# Side-chain preferences of a minibinder against RimM

A phenylalanine in a glycine-rich loop marks the site on ribosome maturation factor RimM that this 84-residue minibinder is modelled to cover. Beside the loop lie strands with both hydrophobic and charged side chains, and a helical segment near the target's C-terminus. Everything said here about binding, structures and outcomes alike, comes from computational prediction rather than measurement.

Target sequence: MAAARDRANGGAGASAPTPAAAPVPGGERRVTLAAITGAHGLGGEVRLKLFTDDAEALGRYRTLDAAGRALRLLSVRAAGPGAIARFEGISDRSAAEALRGTALTVARSELPPLAEGEYYHADLIGLPVHPVDEAGTGPQFGTVVAVENFGAGDVIDIRREDGRTVMAPMHAATLDDGMIRVERPFLES

Starting binder sequence: GLEEALSELSESDAELVRESLKNGISPDEALDRNPGFARRLRREIIKALKEGATSKRGKKKIIYLLKLFAFFYKKRGNNDIFFR

The two are predicted to dock like this:
Amino acid sequence: MAAARDRANGGAGASAPTPAAAPVPGGERRVTLAAITGAHGLGGEVRLKLFTDDAEALGRYRTLDAAGRALRLLSVRAAGPGAIARFEGISDRSAAEALRGTALTVARSELPPLAEGEYYHADLIGLPVHPVDEAGTGPQFGTVVAVENFGAGDVIDIRREDGRTVMAPMHAATLDDGMIRVERPFLES
Amino acid sequence: GLEEALSELSESDAELVRESLKNGISPDEALDRNPGFARRLRREIIKALKEGATSKRGKKKIIYLLKLFAFFYKKRGNNDIFFR
Repeated sequence: MAAARDRANGGAGASAPTPAAAPVPGGERRVTLAAITGAHGLGGEVRLKLFTDDAEALGRYRTLDAAGRALRLLSVRAAGPGAIARFEGISDRSAAEALRGTALTVARSELPPLAEGEYYHADLIGLPVHPVDEAGTGPQFGTVVAVENFGAGDVIDIRREDGRTVMAPMHAATLDDGMIRVERPFLES
Repeated sequence: GLEEALSELSESDAELVRESLKNGISPDEALDRNPGFARRLRREIIKALKEGATSKRGKKKIIYLLKLFAFFYKKRGNNDIFFR
């Protein structure tokens, strides 16, 4: 599973839904960024299957969790569809091979800070939706249950208490303080 | 309402929707009979989203196209009631 994000600036955002990592009891949610597929060479490098967009995206993290062991990422480079990485303390092929099959995770809070107007699709699911107009923010209209991308921007599916759904574009919405405010005309039935 | 939403479609696609509703044809059956409709509806949604919602007319276009999309494609049980 990989972290992915989208940008809602100007109504034209690229998005890639990120599968959520399985919840950890009593802890913050973990997000899988890569999996180790085996050793590369004799010096302790590992081969990775990436769930990030590319090797550069993974390289922005200083430390990754490998089955409960914190590993400091020293370097990562693209290699075909995947990547090759070096971790502190993993200095020979035997140590690298012992990590085969290990998922590399971070806590959800470690995902990159988002620019104004950016969001992860997974973070929208379950958020309350309120209408907004010149009179201010109205009472909760519904809850986000899905995000669709049409190639020109994200559209959220909003479930009402009565079970009906309404779709609204994210460019007519703002995400703030754990809620989504949508321009009222888009919520009218 | 319905006629306002249909005004956002080509006349042939609008007539397709009207005939499906008049005859009680389910959304799934209507799509099976008219596979090109799905592609055309998605294309119009993309176009409207790229134009953005800067005018009142542009906002209504997006609203109605998304209501049509939800009616035909989301299969939300009673949640797909668009034209009551």

In the starting model, R42, I45, I46 and L49 of binder helix 4 gather around that phenylalanine, target F150. Binder helix 5 lies across target V155, M167, P169 and F186. Binder K59 forms a salt bridge with target E183, and binder K74 pairs with target E148 and D157. Each round makes one or more replacements in the template, the best binder so far, and is judged against it.

## Helices 4 and 5 along the target's helix and glycine-rich loop

In round 1, I63K ranks better. The isoleucine in helix 5 rests against target P185 and F186. Lysine keeps that packing and adds hydrogen bonds to the backbone of target P185 and E188, so its long aliphatic stem and terminal amine plausibly suit a spot where nonpolar surface adjoins backbone carbonyls. Elsewhere, binder N78 gains a backbone hydrogen bond to target R164, while binder L49 loses touch with target F150. I63K enters the template.

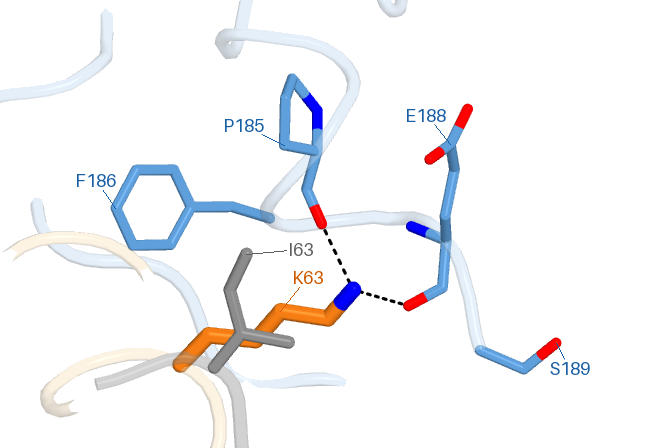
I63K beside target P185, F186, E188 and S189, with the old side chain in gray, the new one in orange and target residues in blue. Dashes in these pictures mark polar contacts in a single prediction; a bond that most other predictions lack is treated as absent in the text.

Round 2 introduces I46R/L49Y/I62L and gives a far better predicted binder. In helix 4, L49 reaches only target A152, whereas tyrosine lies against target A152, G153, D154, V155, P169 and H171. It also hydrogen-bonds to the backbone of target D154 and M170 and, through its own backbone, to target H171. Binder R46 stays on target F150 and exchanges A152 for G151, binder L62 keeps the isoleucine's contacts with target P169 and F186, and binder K59 now meets target H171. The tyrosine, bridging two target loops, is the likeliest source of the gain, although this round does not isolate it. All three replacements are carried forward.

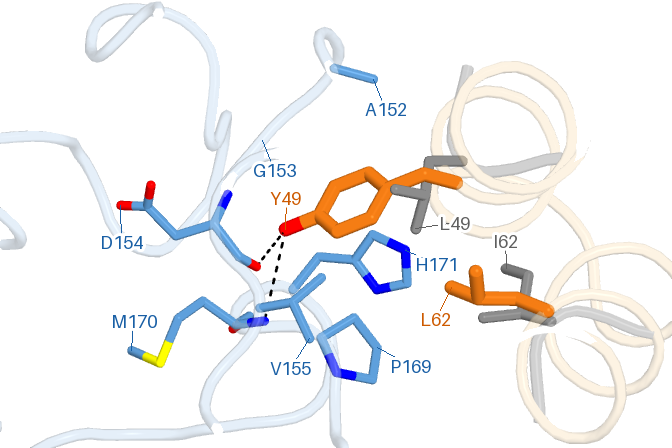
L49Y and I62L with target A152 to V155 and P169 to H171.

K50I, in round 3, is predicted to be harmless but brings no gain. Lysine and isoleucine at this helix 4 position both lean on target A152, whose small side chain probably offers little more to a hydrophobic partner. The template keeps K50.

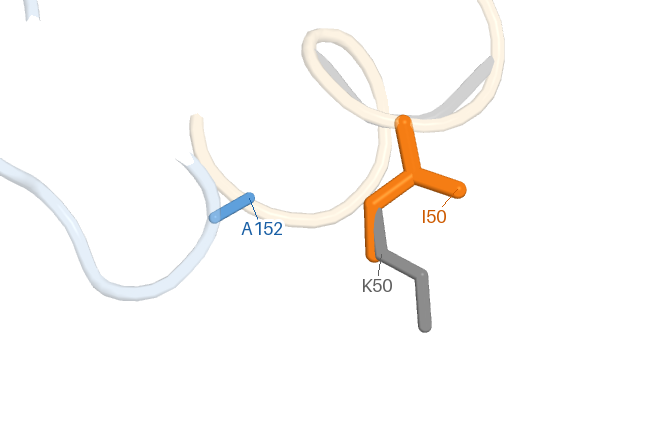
K50I next to target A152.

## The binder's C-terminal loop and the neighbouring helices

Round 4 makes R76K, which leaves the rank about level. In the binder's C-terminal loop, arginine hydrogen-bonds to the backbone of target D162 and touches G163; lysine only grazes target G163 and R164. Binder R46 meanwhile gains a hydrogen bond to the backbone of target F150. Either the changes offset each other or the loop contact matters little, and the template is unchanged.

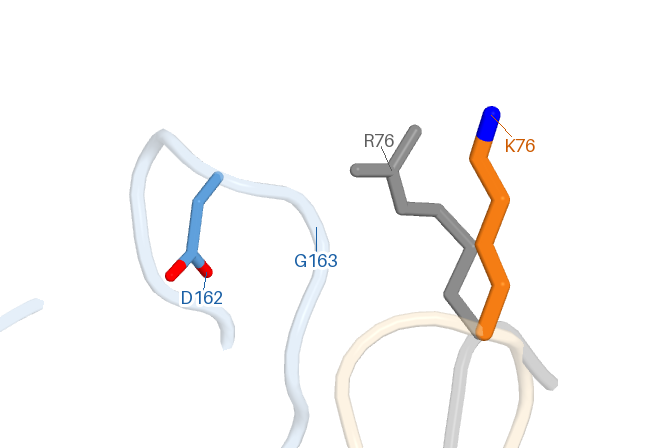
R76K near target D162 and G163.

In round 5, R46N is predicted to be tolerated, with no clear change in rank. Arginine lies against target F150 and G151, while asparagine contacts F150, G151 and A152 and hydrogen-bonds to their backbone. A short amide thus seems to serve this loop about as well as a long cation. R46 stays in the template.

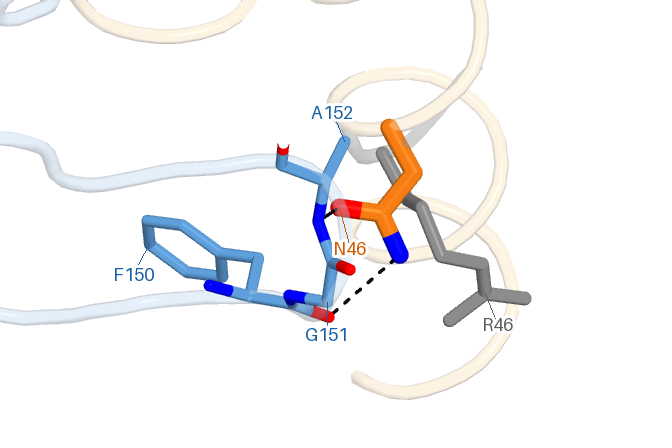
R46N alongside target F150, G151 and A152.

The pair K67G/R76G ranks about the same as the template in round 6. Glycine at binder position 67, in helix 5, gives up a hydrogen bond to the backbone of target E188 and a contact with S189. Binder G76 loses the arginine's hold on target D162 and G163, but its backbone and that of binder K75 now hydrogen-bond to target T165. Both side chains appear dispensable, perhaps because main-chain bonding compensates. Neither replacement is kept.

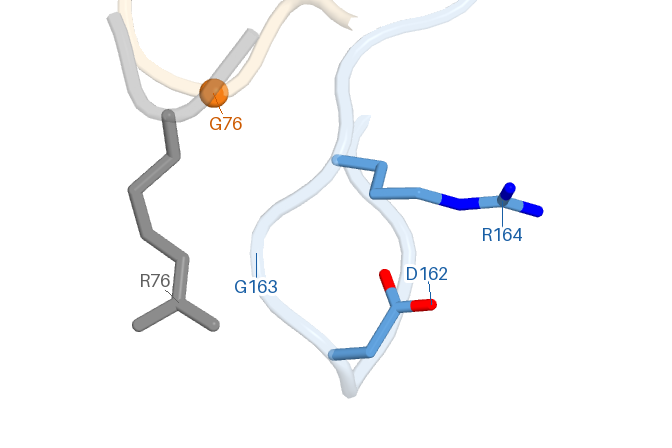
R76G with target D162, G163 and R164.

Round 7 combines I45W/G52T/N78D and is predicted to be severely damaging. In the template, I45 of helix 4 sits against target F150, while binder G52 and N78 only brush target H171 and D162, respectively. The variant cannot be placed reliably on the target, so no new contacts explain the result. Tryptophan may crowd the F150 loop, threonine may not fit where glycine does, or aspartate may be repelled by target D162. The set is discarded.

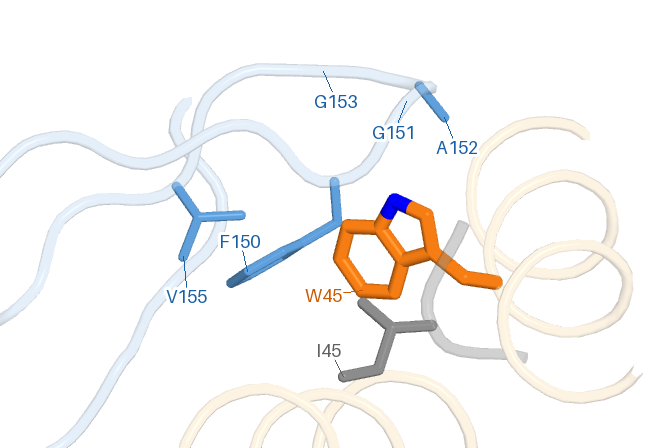
I45W with target F150 to G153 and V155.

With K50N/L62F, round 8 yields a much poorer predicted binder that has no trustworthy bound arrangement. The template's K50 touches target A152, and its L62 fits against target P169 and F186. Since position 50 accepts isoleucine, suspicion falls mainly on the bulky ring at 62, though asparagine could also weaken helix 4. The template stands.

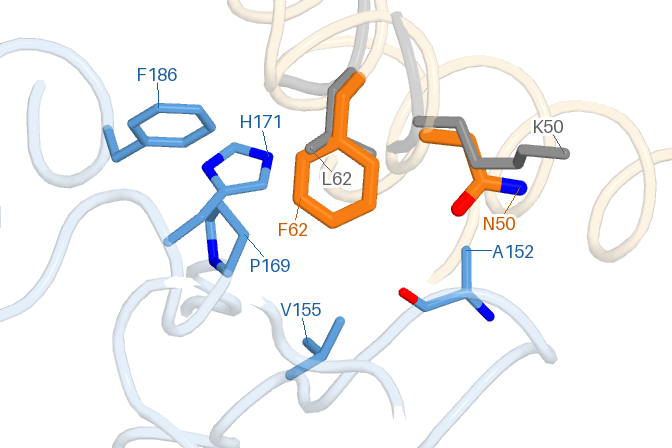
K50N/L62F laid onto the template's pose, with target A152, V155, P169, H171 and F186.

In round 9, A53Q/R76Q/I81S is predicted to be neutral. Binder Q53, in helix 4, firms up the alanine's marginal contact with target H171. Binder Q76 trades target D162 and G163 for R164 and T165, bonding to the latter's backbone, and binder S81 skims target S189 where isoleucine has no stable partner. Binder Y49 loses its hydrogen bond to the backbone of target M170. These shifts apparently balance or count for little, and none of the replacements is retained.

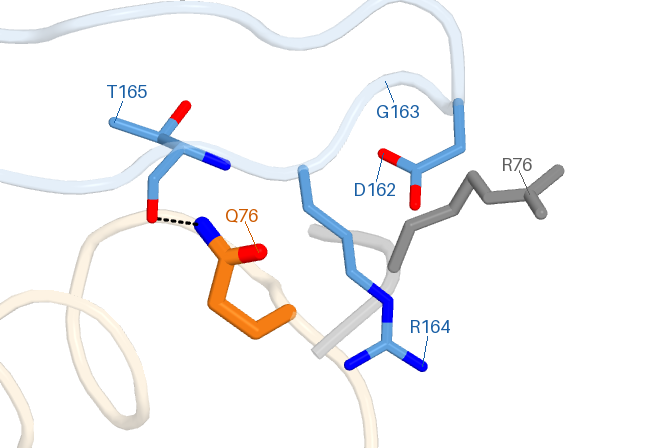
R76Q beside target D162 to T165.

Round 10 tests G77N/I81D, which is predicted to be advantageous. Neither loop position holds a lasting contact with the target beforehand. Binder N77 adds a hydrogen bond to the backbone of target T165, while binder D81 remains unengaged. The new bond may fasten the loop to the target strand, but an indirect effect of the aspartate cannot be excluded. Both replacements join the template.

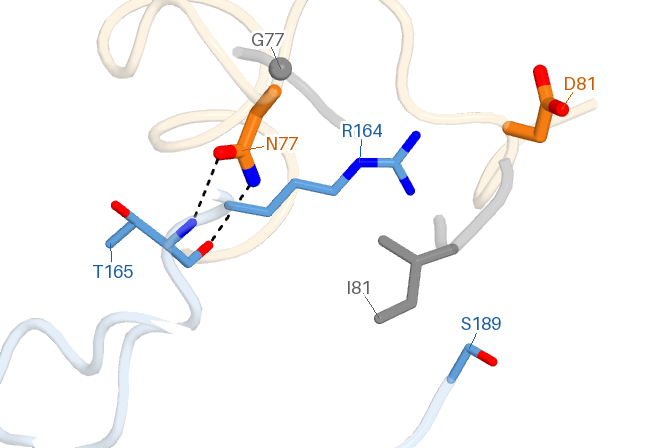
G77N/I81D with target R164, T165 and S189.

## The central surface around V155, M167 and P169

R46I/Y49L, in round 11, ranks far worse. Binder I46 keeps target F150 but loses G151. Binder L49 touches target F150, A152 and V155, yet lacks the tyrosine's hydrogen bonds and its reach to target P169 and H171; binder K59 also parts from H171. Because L62 is still present, it evidently cannot sustain the gain of round 2 alone. The tolerance of position 46 for asparagine points to the tyrosine as the larger loss, although 46 may also prefer a polar residue. The template retains R46 and Y49.

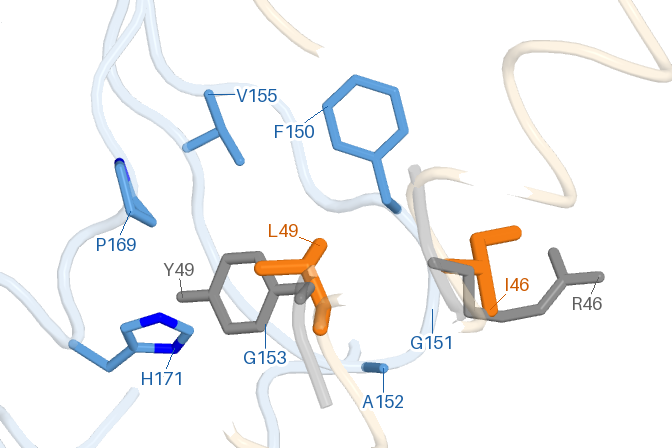
R46I/Y49L among target F150 to G153, V155, P169 and H171.

Round 12 brings L66V/D80M, predicted to be very harmful. Leucine in helix 5 spans target V155, M167 and A168, whereas the shorter valine reaches only M167. In the binder loop, methionine forfeits the salt bridge from D80 to target R164 and finds no steady partner. Poorer hydrophobic filling, the missing charge pair or both could be responsible, and the variant is dropped.

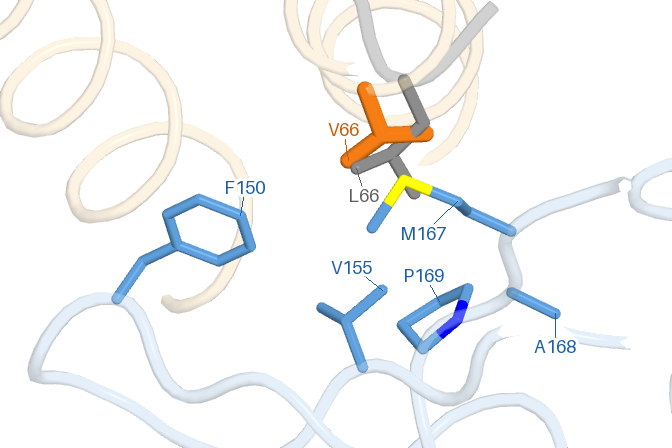
L66V facing target F150, V155, M167, A168 and P169.

In round 13, Y49F/K63E makes a far poorer predicted binder, whose position on the target is uncertain. Phenylalanine lacks the hydroxyl that probably links binder Y49 to the target backbone. Glutamate cannot donate the hydrogen bonds that binder K63 makes to target P185 and E188, and it brings negative charge to an acidic stretch. The two effects cannot be separated, and neither replacement is adopted.

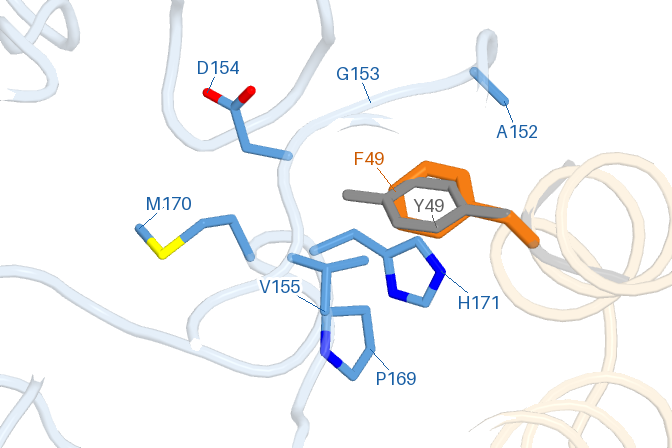
Y49F superimposed on the template's pose, with target A152 to V155 and P169 to H171.

The replacements F69I/F82A rank much worse in round 14. The ring of binder F69, in helix 5, joins target F150 and M167, while isoleucine keeps only F150. Alanine in the loop loses the contact of binder F82 with target S189. Binder K74 also slips off target T165, though binder A53 settles against target H171. Reduced coverage of M167 is a plausible cause, but the loss at position 82 may contribute. Both phenylalanines remain.

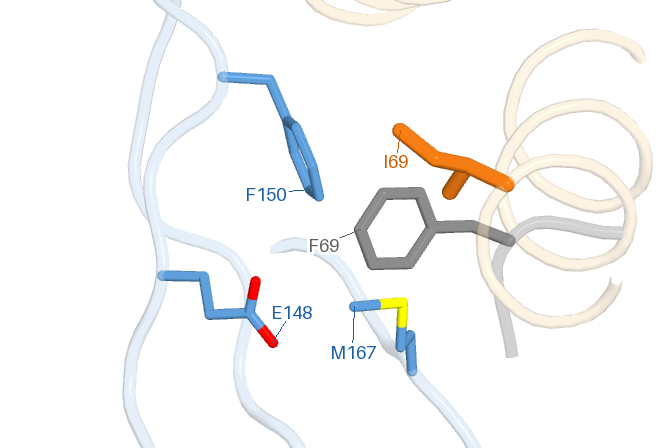
F69I near target E148, F150 and M167.

Round 15 applies L62Q/N79Q/F82Q and is predicted to be strongly damaging. In the template, L62 covers target P169 and F186, binder F82 rests on target S189, and binder N79 has no persistent partner. No dependable complex emerges for the variant, so it is only an inference that polar amides substitute poorly for the two hydrophobic side chains. The template is left as it is.

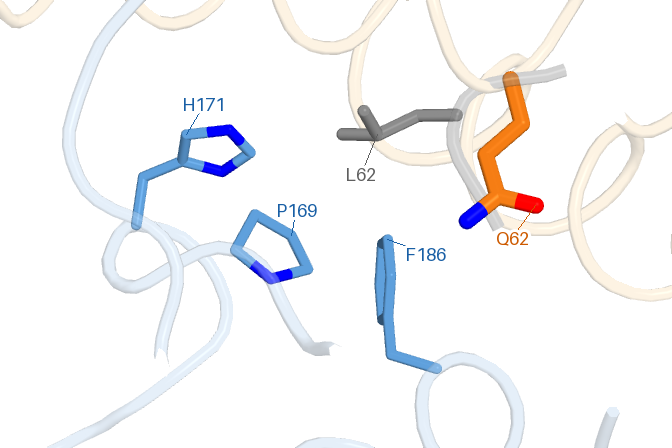
L62Q beside target P169, H171 and F186.

## The interface as a whole

The best design is the template from round 10. It carries I46R/L49Y/I62L/I63K/G77N/I81D, ranks far better than the start and has a confidently predicted interface.

Final binder sequence: GLEEALSELSESDAELVRESLKNGISPDEALDRNPGFARRLRREIRKAYKEGATSKRGKKKLKYLLKLFAFFYKKRNNNDDFFR

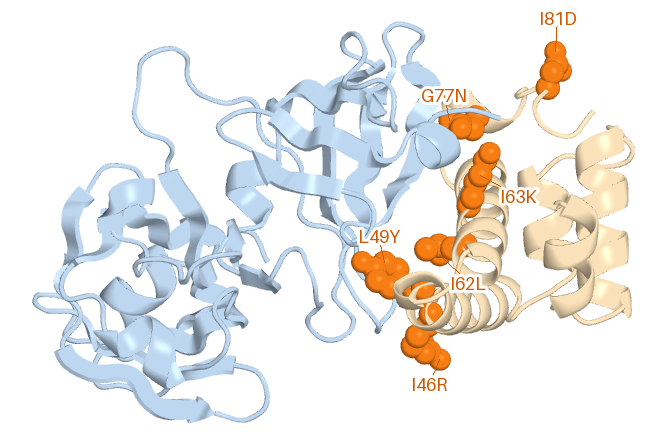
The final complex, with the target in pale blue, the binder in pale orange and side chains that differ from the start as orange spheres.

The predictions favor a binder that surrounds target F150 with R42, I45, R46 and F69, and places a tyrosine at 49 to join the glycine-rich loop to target P169 through H171. They favor leucine at binder positions 62 and 66 over the hydrophobic surface, and lysine at 63 for both packing and backbone hydrogen bonds. At the rim, the best model pairs binder K59 and K74 with target acids, binder D80 with target R164, and binder N77 with the backbone of target T165. Binder positions 50, 67 and 76 are permissive in several variants, and 46 accepts asparagine.

The changes to avoid, each judged only in combination with others, are added bulk at 45, an aromatic or polar residue at 62, loss of the tyrosine at 49, an acid at 63, and smaller branched side chains at 66 or 69. Replacing binder D80 or F82 also accompanies large predicted losses, so the predictions favor keeping both.